Substitutions in a two-helix minibinder against a bacterial DUF302 protein

The starting design was a 63-residue minibinder with two helices joined by a loop. Its target was a bacterial DUF302 domain-containing protein, on which it had no reliably modelled position. All structures and outcomes here were computed, and none was measured in an assay.

Target: MLYTVESRKPVATICEDLAKACAEEKFGLLAVYDLMEKMREKGIEFGGECVIFEVCNPLKALQMLEKNPELSTVLPCRIAVFRASDGRMRISAIRPTALMEFYGSVDLQGAAAEVEKTLKKIVDRAAR

Starting design: GRDGRSRRAFRRVILRAFFEFYEMLYDILEEYERSGKKMNPYAEDYIQYLLERQEERIREYQQ

The predicted pose of the binder on its target:
């Protein structure tokens, strides 16, 4: 279901490299959520590091939505950058091909595989 | 990040990425207009939503 890699870099460096990798691969960056900072704004001490990126390949998104508007419930792609319980940084995303399998969208598996290949490159580059 | 200098550098990277995505969305719309192709109305609404969202993100990050 997931594609997950480890990184020895601090969270800020991973996030900067992730944003740059998105630009290099023509994945748009829609949003960034720093959960630790969001929780602090609400007076909640969240002791973990977790940043969520929403990223979008707009041409592939259009192709998918033209075939199945219900896919709007799972678009855009989400990449989580977080510190795991073992103290290591992880970068993780749900595989687009797994999502298309869940939705039974057989005719979109090719597009999902292309997005997934690029998503893995982005994640790998952010981790390195 | 917790370092103010590092946080400002990160915000500039993110702001640039937001502008780049905004430009991608406009390029898509211009290509459809130029080519005479019709975009599915639902897909068109989704692109418009993304444009409005990016305008808000850009304004937030420019403070």
């Amino acid at each position: 279901m997931l594609y997950t890699v480890e990184s020895r870099k601090p969270v800020a460096t991973i996030c900067e490299d992730l944003a740059k990798a998105c630009a290099e691969e023509k994945f748009g960056l829609l949003a960034v959520y720093d959960l630790m900072e969001k929780m602090r704004e609400k007076g909640i001490e969240f002791g973990g590091e977790c940043v969520i990126f929403e990223v979008c390949n707009p041409l592939k998104a259009l192709q998918m939505l033209e075939k199945n508007p219900e896919l709007s419930t799972v678009l855009p792609c989400r990449i989580a950058v977080f510190r795991a319980s073992d103290g290591r940084m992880r970068i993780s995303a749900i595989r687009p091909t797994a999502l298309m399998e869940f939705y039974g969208s057989v005719d979109l598996q090719g597009a999902a595989a292309e997005v997934e290949k690029t998503l893995k490159k982005i994640v790998d580059r952010a981790a390195r | 990040g917790r370092d103010g200098r590092s946080r400002r550098a990160f915000r500039r990277v993110i702001l640039r990425a937001f502008f780049e995505f905004y430009e991608m969305l406009y390029d898509i719309l211009e290509e459809y207009e130029r080519s005479g192709k019709k975009m599915n109305p639902y897909a068109e609404d989704y692109i418009q939503y993304l444009l409005e969202r990016q305008e808000e993100r850009i304004r937030e990050y420019q403070q």

Every substitution was made in the binder, and each mutant was compared with the parent, meaning the best design up to that point.

1. Phe18 to Met in the first helix was combined with Arg57 to Phe in the second. Neither original residue had assignable contacts, since the parent's placement was uncertain. Predicted affinity was lower. The mutant also lacked a dependable position, leaving no structural explanation.

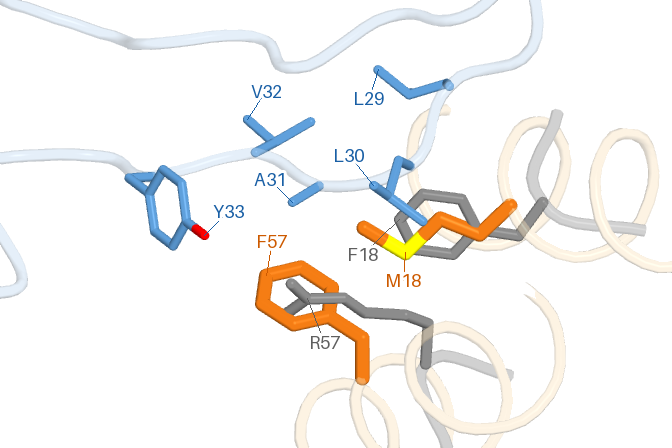
Phe18 to Met and Arg57 to Phe beside target residues Leu29 to Tyr33, with old side chains gray, new ones orange and the target's residues blue. In every panel, a dashed line is a polar contact in that particular model; a bond that most other predictions lack is treated as absent in the text.

2. Phe10 to Met and Ala17 to Ile changed two first-helix residues with no known partners. The mutant was about level with the parent by the score and was not kept. It did settle on the target, with Met10 against target Ala12 and Cys15, and Ile17 against target Ala19, Ala23 and Leu29. Acquiring a defined position was evidently not enough for a gain.

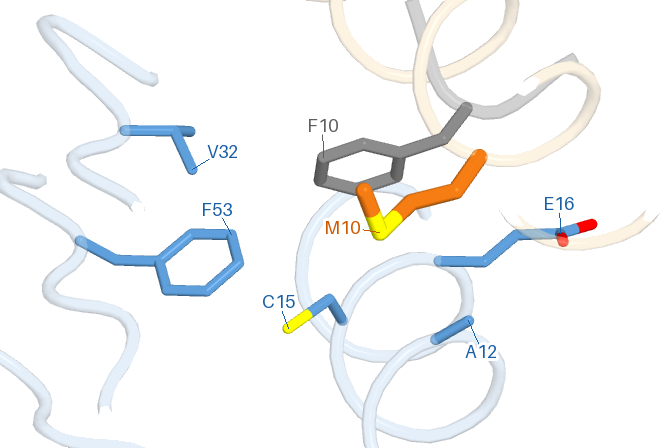
Phe10 to Met, with target Ala12, Cys15, Glu16, Val32 and Phe53.

3. Phe10 to Asn and Val13 to Asn put polar amides in the first helix, while Leu50 to Val shortened a side chain in the second. The old contacts were unknown. This mutant was inferior by the score, and its placement was unresolved. Asparagine and valine are both fairly poor helix formers, which may have contributed.

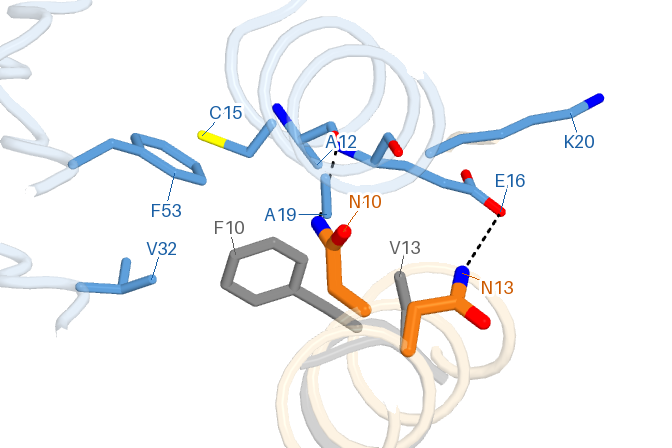
Phe10 to Asn and Val13 to Asn near target Cys15, Glu16, Ala19 and Lys20.

4. Arg2 to Met in the N-terminal loop accompanied Tyr42 to Lys and Arg53 to Ala in the second helix, all at sites without established contacts. Predicted affinity hardly moved, and the parent stayed. No trustworthy interface emerged to show whether the effects were small or had cancelled.

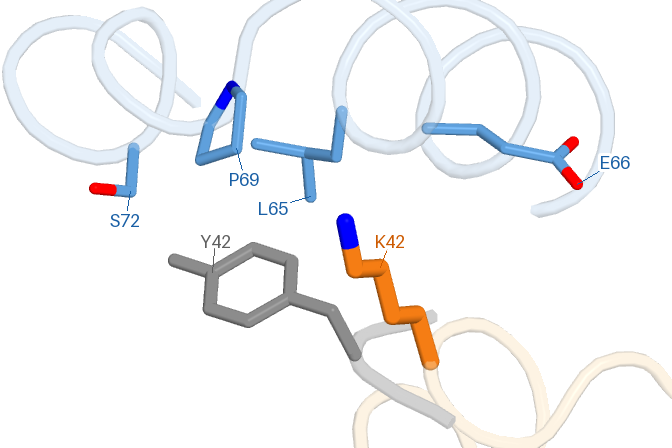
Tyr42 to Lys, with target Leu65, Glu66, Pro69 and Ser72.

5. Val13 to Ile and Phe21 to Tyr each slightly enlarged a first-helix residue whose partners were undefined. The pair gave lower predicted affinity. The model still could not place the binder, and the two effects could not be separated.

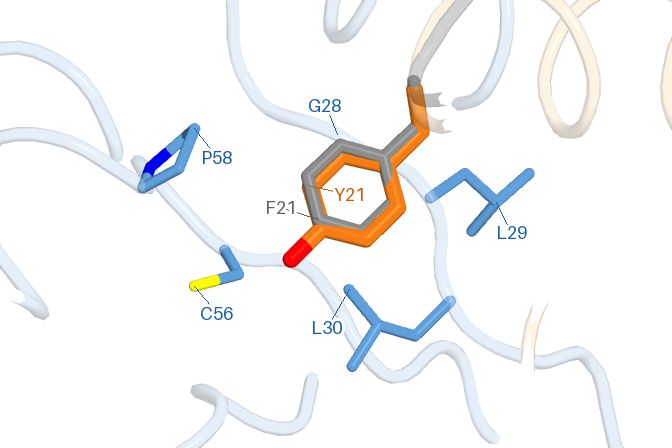
Phe21 to Tyr near target Gly28, Leu29, Leu30, Cys56 and Pro58.

6. Phe21 to Tyr was next made alone, in the same unplaced parent. By the score, it was inferior. One added hydroxyl was therefore enough to incur a penalty, although without a reliable complex the cause remained unclear.

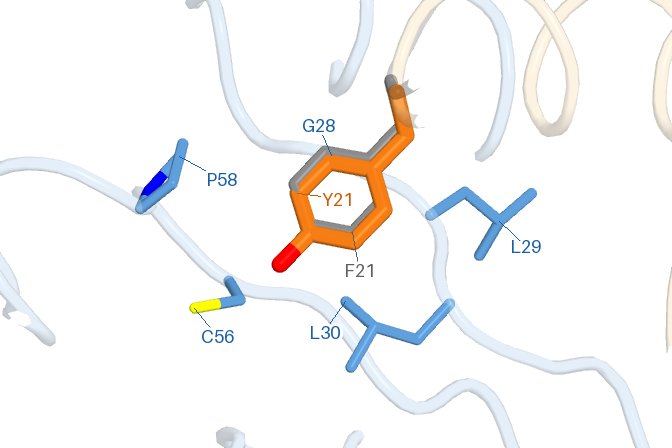
The single substitution Phe21 to Tyr, with target Gly28, Leu29, Leu30, Cys56 and Pro58.

7. Gln54 to Tyr exchanged a second-helix amide, with no identified partner, for an aromatic ring. Predicted affinity fell. The mutant's position was also uncertain, so no particular contact could be blamed.

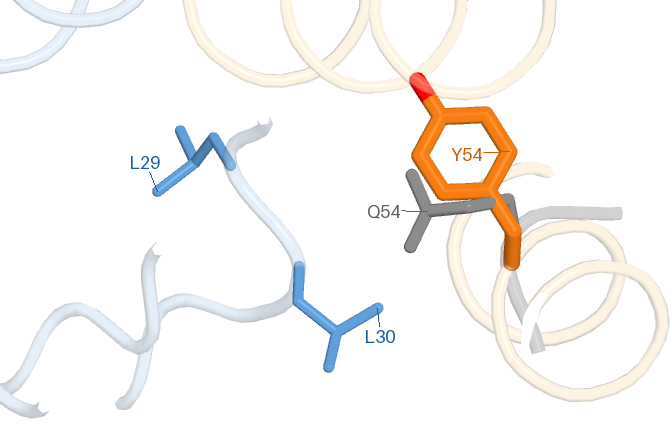
Gln54 to Tyr beside target Leu29 and Leu30.

8. Ala43 to Gln lengthened a residue near the start of the second helix, where no contact had been established. Predicted affinity was higher, and this mutant became the parent. The binder now had a defined position, with Gln43 hydrogen-bonded to the backbone of target Leu62 and resting against target Leu62 and Glu66. Glutamine probably helped anchor this end of the binder by offering reach and a polar tip, both of which alanine lacks.

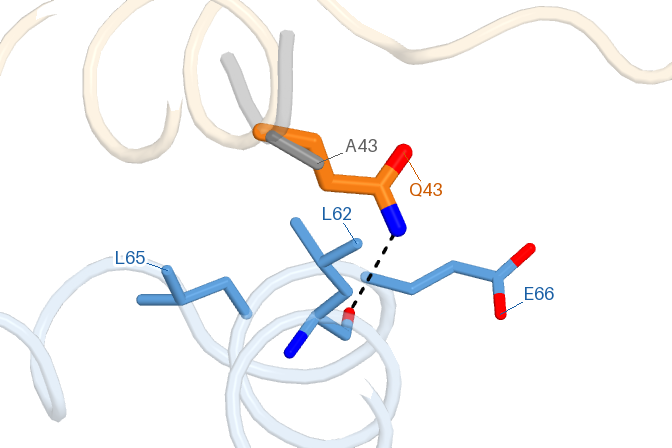
Ala43 to Gln, with target Leu62, Leu65 and Glu66.

9. Glu20 to Arg reversed the charge of a first-helix residue that only grazed target Ala23. The score was essentially unchanged, and Glu20 was retained. Arg20 lay more fully against that alanine, but neither residue had a charged partner on the target, which may explain the indifference.

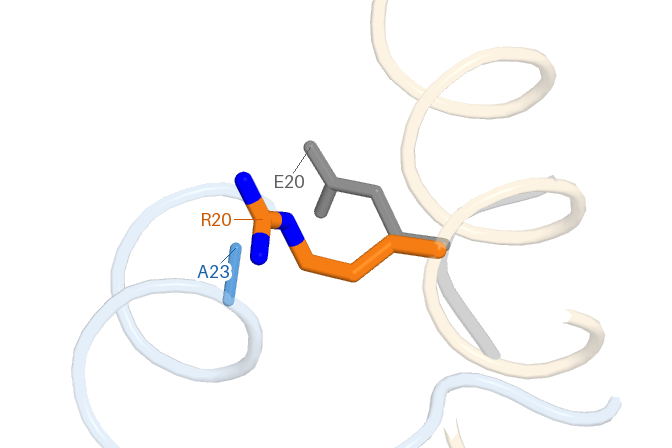
Glu20 to Arg beside target Ala23.

10. Tyr32 to Phe removed the hydroxyl from a ring that leaned on target Leu62, late in the first helix. Predicted affinity stayed about the same, so the parent stood. Phe32 kept the contact, suggesting that the hydroxyl was dispensable. Elsewhere, Val13 left target Glu16 and Arg57 lost its hydrogen bond to target Tyr33, without evident net cost.

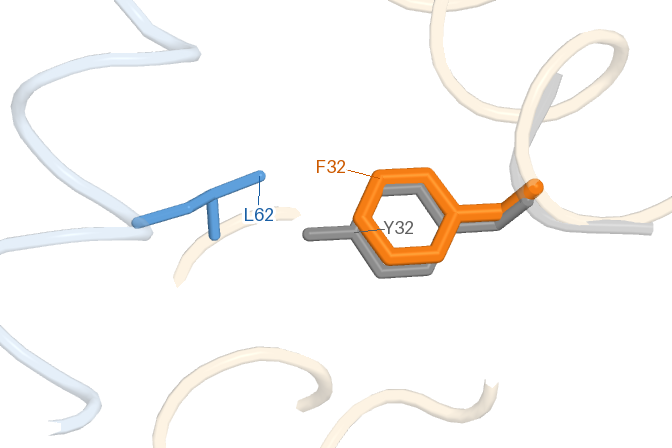
Tyr32 to Phe beside target Leu62.

11. Phe21 to Val and Tyr32 to Ile replaced two first-helix rings with branched aliphatic side chains. Phe21 had covered target Gly28, Leu30, Cys56 and Pro58, while Tyr32 touched target Leu62. The mutant proved inferior by the score and no longer had a dependable position. The smaller side chains probably could not cover the same surface, though either substitution might have been responsible.

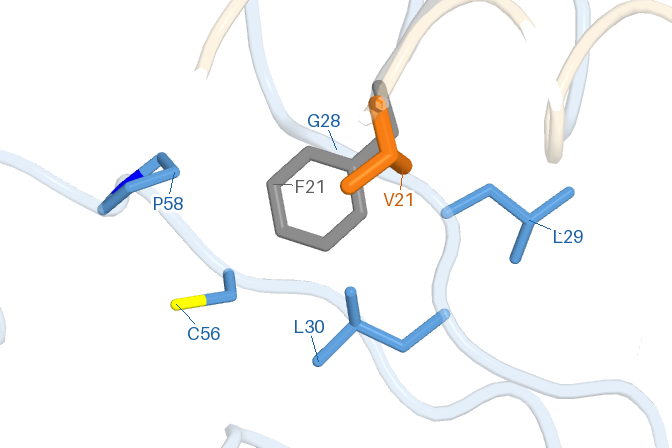
Phe21 to Val, with target Gly28, Leu29, Leu30, Cys56 and Pro58.

12. Arg2 to Met and Arg57 to Met removed two positive charges. Arg2 had just brushed target Glu49, and Arg57 had hydrogen-bonded to target Tyr33. Predicted affinity was much higher, and both substitutions were carried forward. Met2 lay on target Val11 and Ala12, and Met57 on Ala31 and Val32 of a target strand. Phe18, Phe21 and Gln43 gained contacts with target Val32, Leu29 and Leu65, respectively, while Ile14 left target Leu29. Flexible nonpolar chains plausibly suited these hydrophobic patches better than arginine. Neither substitution was tested alone, however, and Met2 had been present in mutant 4 without a net gain.

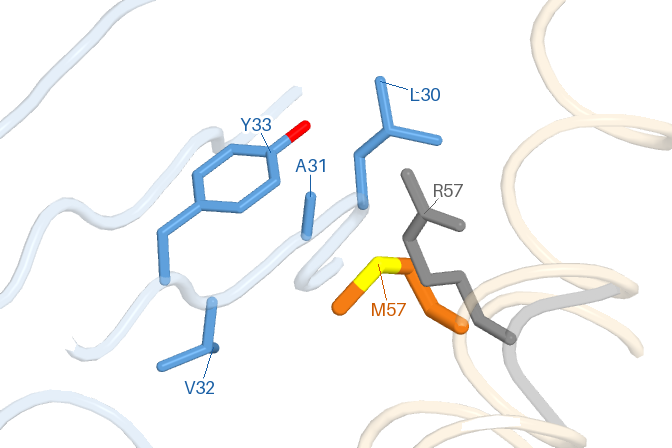
Arg57 to Met, with target Leu30, Ala31, Val32 and Tyr33.

13. Ser6 to Ala, Phe10 to Gly and Ile14 to Leu altered the start of the first helix. Ser6 had lightly touched target Ala12 and Glu16, Phe10 had rested on target Cys15, and Ile14 on target Val32. The result was lower predicted affinity. Ala6 still skimmed target Ala12 and Leu14 kept its partner, but Gly10 offered only a backbone hydrogen bond to target Glu16. Val13 and Phe18 gained contacts, while Leu50 lost target Cys56. Glycine was a plausible culprit, since it removes side-chain packing and destabilizes helices.

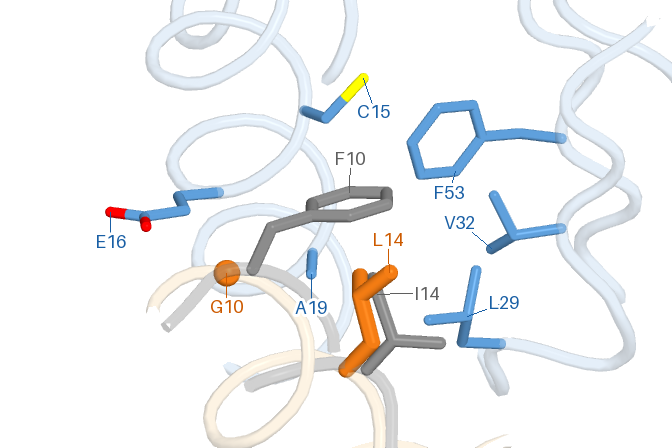
Ile14 to Leu and Phe10 to Gly near target Cys15, Glu16, Leu29 and Val32.

14. Phe10 to Met and Ala17 to Glu in the first helix were joined by Arg53 to Lys in the second. Phe10 had touched target Cys15, Ala17 target Leu29, and Arg53 target Leu30 and Tyr33, with a hydrogen bond to the latter. Superior by the score, this mutant became the parent. Met10 spread across target Ala12, Cys15 and Glu16, and its backbone hydrogen-bonded to that glutamate. Glu17 contacted target Ala19 and Leu29, while Lys53 kept the hydrogen bond and lay on target Leu30 and Ala31. Val13, Ile14 and Phe18 gained contacts, although Phe21 lost target Cys56. A closer overall fit of the first helix may explain the gain. Met10 could not take sole credit, especially as mutant 2 had carried it without net benefit.

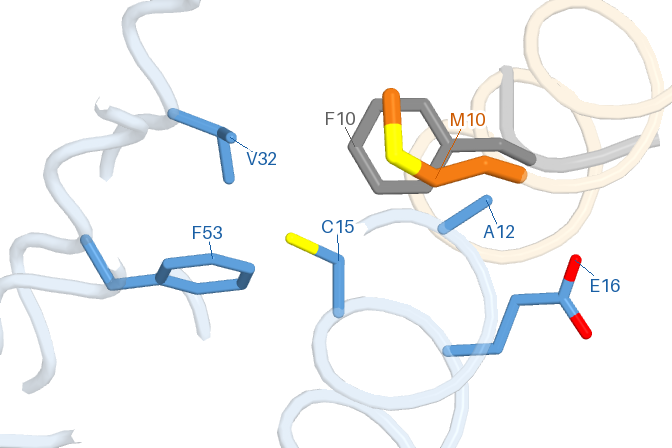
Phe10 to Met among target Ala12, Cys15, Glu16, Val32 and Phe53.

15. Glu60 to Ser shortened a residue near the end of the second helix that formed a salt bridge with target Lys38. There was little change in predicted affinity, and the parent was kept. Ser60 had no persistent partner, and Val13 and Phe18 lost their contacts with target Lys20 and Leu30. The salt bridge was probably worth little, as is common where water competes for the charges.

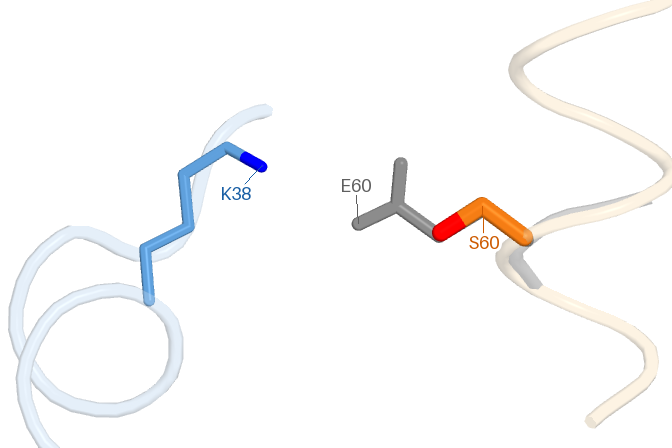
Glu60 to Ser beside target Lys38.

16. Phe21 to Trp enlarged the ring that sat on target Gly28, Leu29, Leu30 and Pro58. Predicted affinity was much lower. Trp21 kept the other partners but lost target Leu30, as did Phe18, and Met39 in the connecting loop came away from target Leu62. The bulkier ring likely disturbed the seating of the binder. Together with the tyrosine and valine mutants, this suggested a site closely matched to phenylalanine.

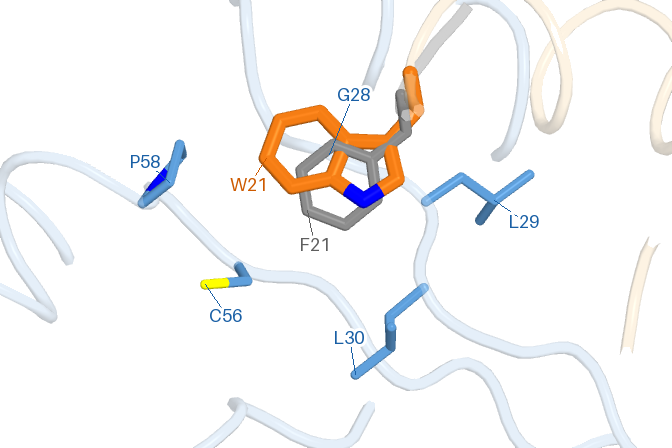
Phe21 to Trp, with target Gly28, Leu29, Leu30, Cys56 and Pro58.

17. Gln43 to Ala, Ile47 to Glu and Lys53 to Leu all lay in the second helix. Gln43 had touched target Leu62, Leu65 and Glu66, with its hydrogen bond to the Leu62 backbone, and Ile47 had touched that same leucine. Lys53 had contacted target Leu30 and Ala31 and bonded to target Tyr33. The mutant was far inferior by the score, and its position became uncertain. Removing two hydrogen-bonding side chains while putting a charge beside a leucine could account for this. Only position 43 had been tested alone, in mutant 8, where glutamine was preferred.

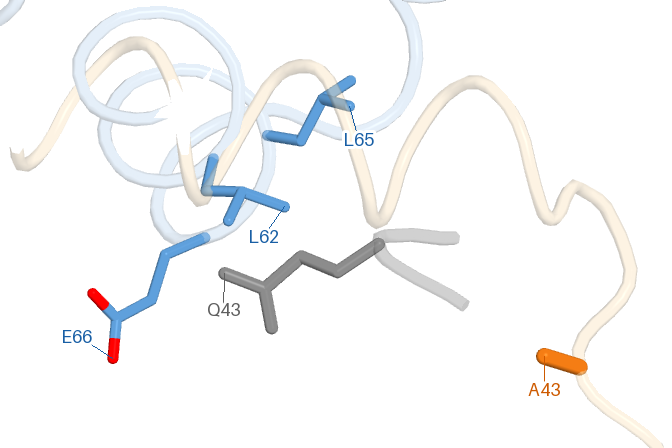
Gln43 to Ala, laid onto the parent's pose, with target Leu62, Leu65 and Glu66.

18. Arg7 to Tyr replaced a first-helix residue lying against target Glu37, and Met57 to Pro replaced a second-helix residue covering target Ala31 and Val32. Predicted affinity dropped sharply. Tyr7 made only glancing contact with target Asp34 and Glu37, and Pro57 kept only target Ala31. Met10 lost target Glu16 and Met39 lost target Leu62, although Lys53 gained a salt bridge to target Glu54. Proline lacks the backbone NH that a helix needs and may have distorted it, but losing a positive charge beside acidic residues could also have mattered.

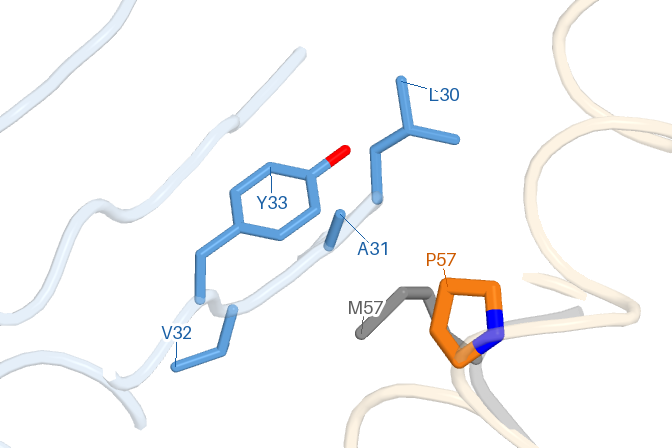
Met57 to Pro, with target Leu30, Ala31, Val32 and Tyr33.

19. Val13 to Ala, Glu17 to Met and Leu25 to Ile ran along the first helix. Val13 had touched target Glu16 and Lys20, Glu17 target Ala19 and Leu29, and Leu25 target Pro58. The score rated this mutant inferior. Met17 added target Ala23 to its partners, but Ala13 scarcely reached target Glu16 and Ile25 had no lasting contact. Phe21 regained target Cys56, while Phe18 lost target Leu30. Lost packing at positions 13 and 25 may have outweighed the additions.

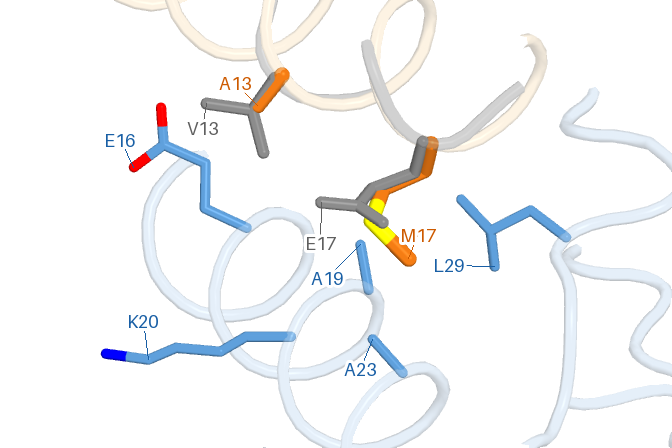
Glu17 to Met and Val13 to Ala, with target Glu16, Ala19, Lys20, Ala23 and Leu29.

The best design was mutant 14, which carried Arg2 to Met, Phe10 to Met, Ala17 to Glu, Ala43 to Gln, Arg53 to Lys and Arg57 to Met. Its predicted affinity was much higher than the starting design's, and its interface was modelled with confidence.

Final design: GMDGRSRRAMRRVILREFFEFYEMLYDILEEYERSGKKMNPYQEDYIQYLLEKQEEMIREYQQ

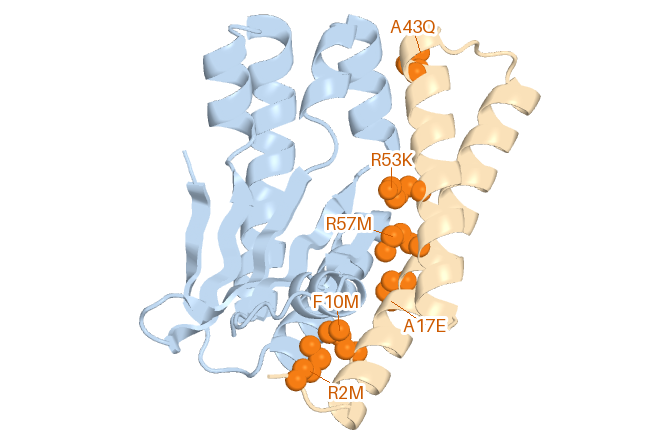
The whole final complex, with the target pale blue, the binder pale orange and the side chains that differ from the start as orange spheres.

The predictions favored a binder that covered the target's strand from Gly28 to Tyr33 with mostly nonpolar side chains: Ile14, Phe18, Phe21, Leu50 and Met57. Hydrogen bonds accompanied this packing, from Gln54 and Tyr61 to the strand's backbone and from Lys53 to target Tyr33. On one flank, binder Met24, Leu25, Ile28, Tyr32, Met39, Tyr46 and Ile47 covered the target helix carrying Pro58, Leu62 and Leu65. On the other, Met2, Met10, Val13 and Glu17 followed the target helix from Val11 to Lys20.

The clearest preferences, supported by single substitutions, were for phenylalanine at binder position 21 and for glutamine at 43, where it reached the backbone of target Leu62, and at 54. Flexible methionines at 2, 10 and 57 were favored only as parts of combinations. The charge at 20, the hydroxyl at 32 and the salt bridge at 60 mattered little. The predictions argued against larger rings at 21 and, less directly, against glycine or proline within the helices, shortened packing residues and a charge at 47 beside target Leu62.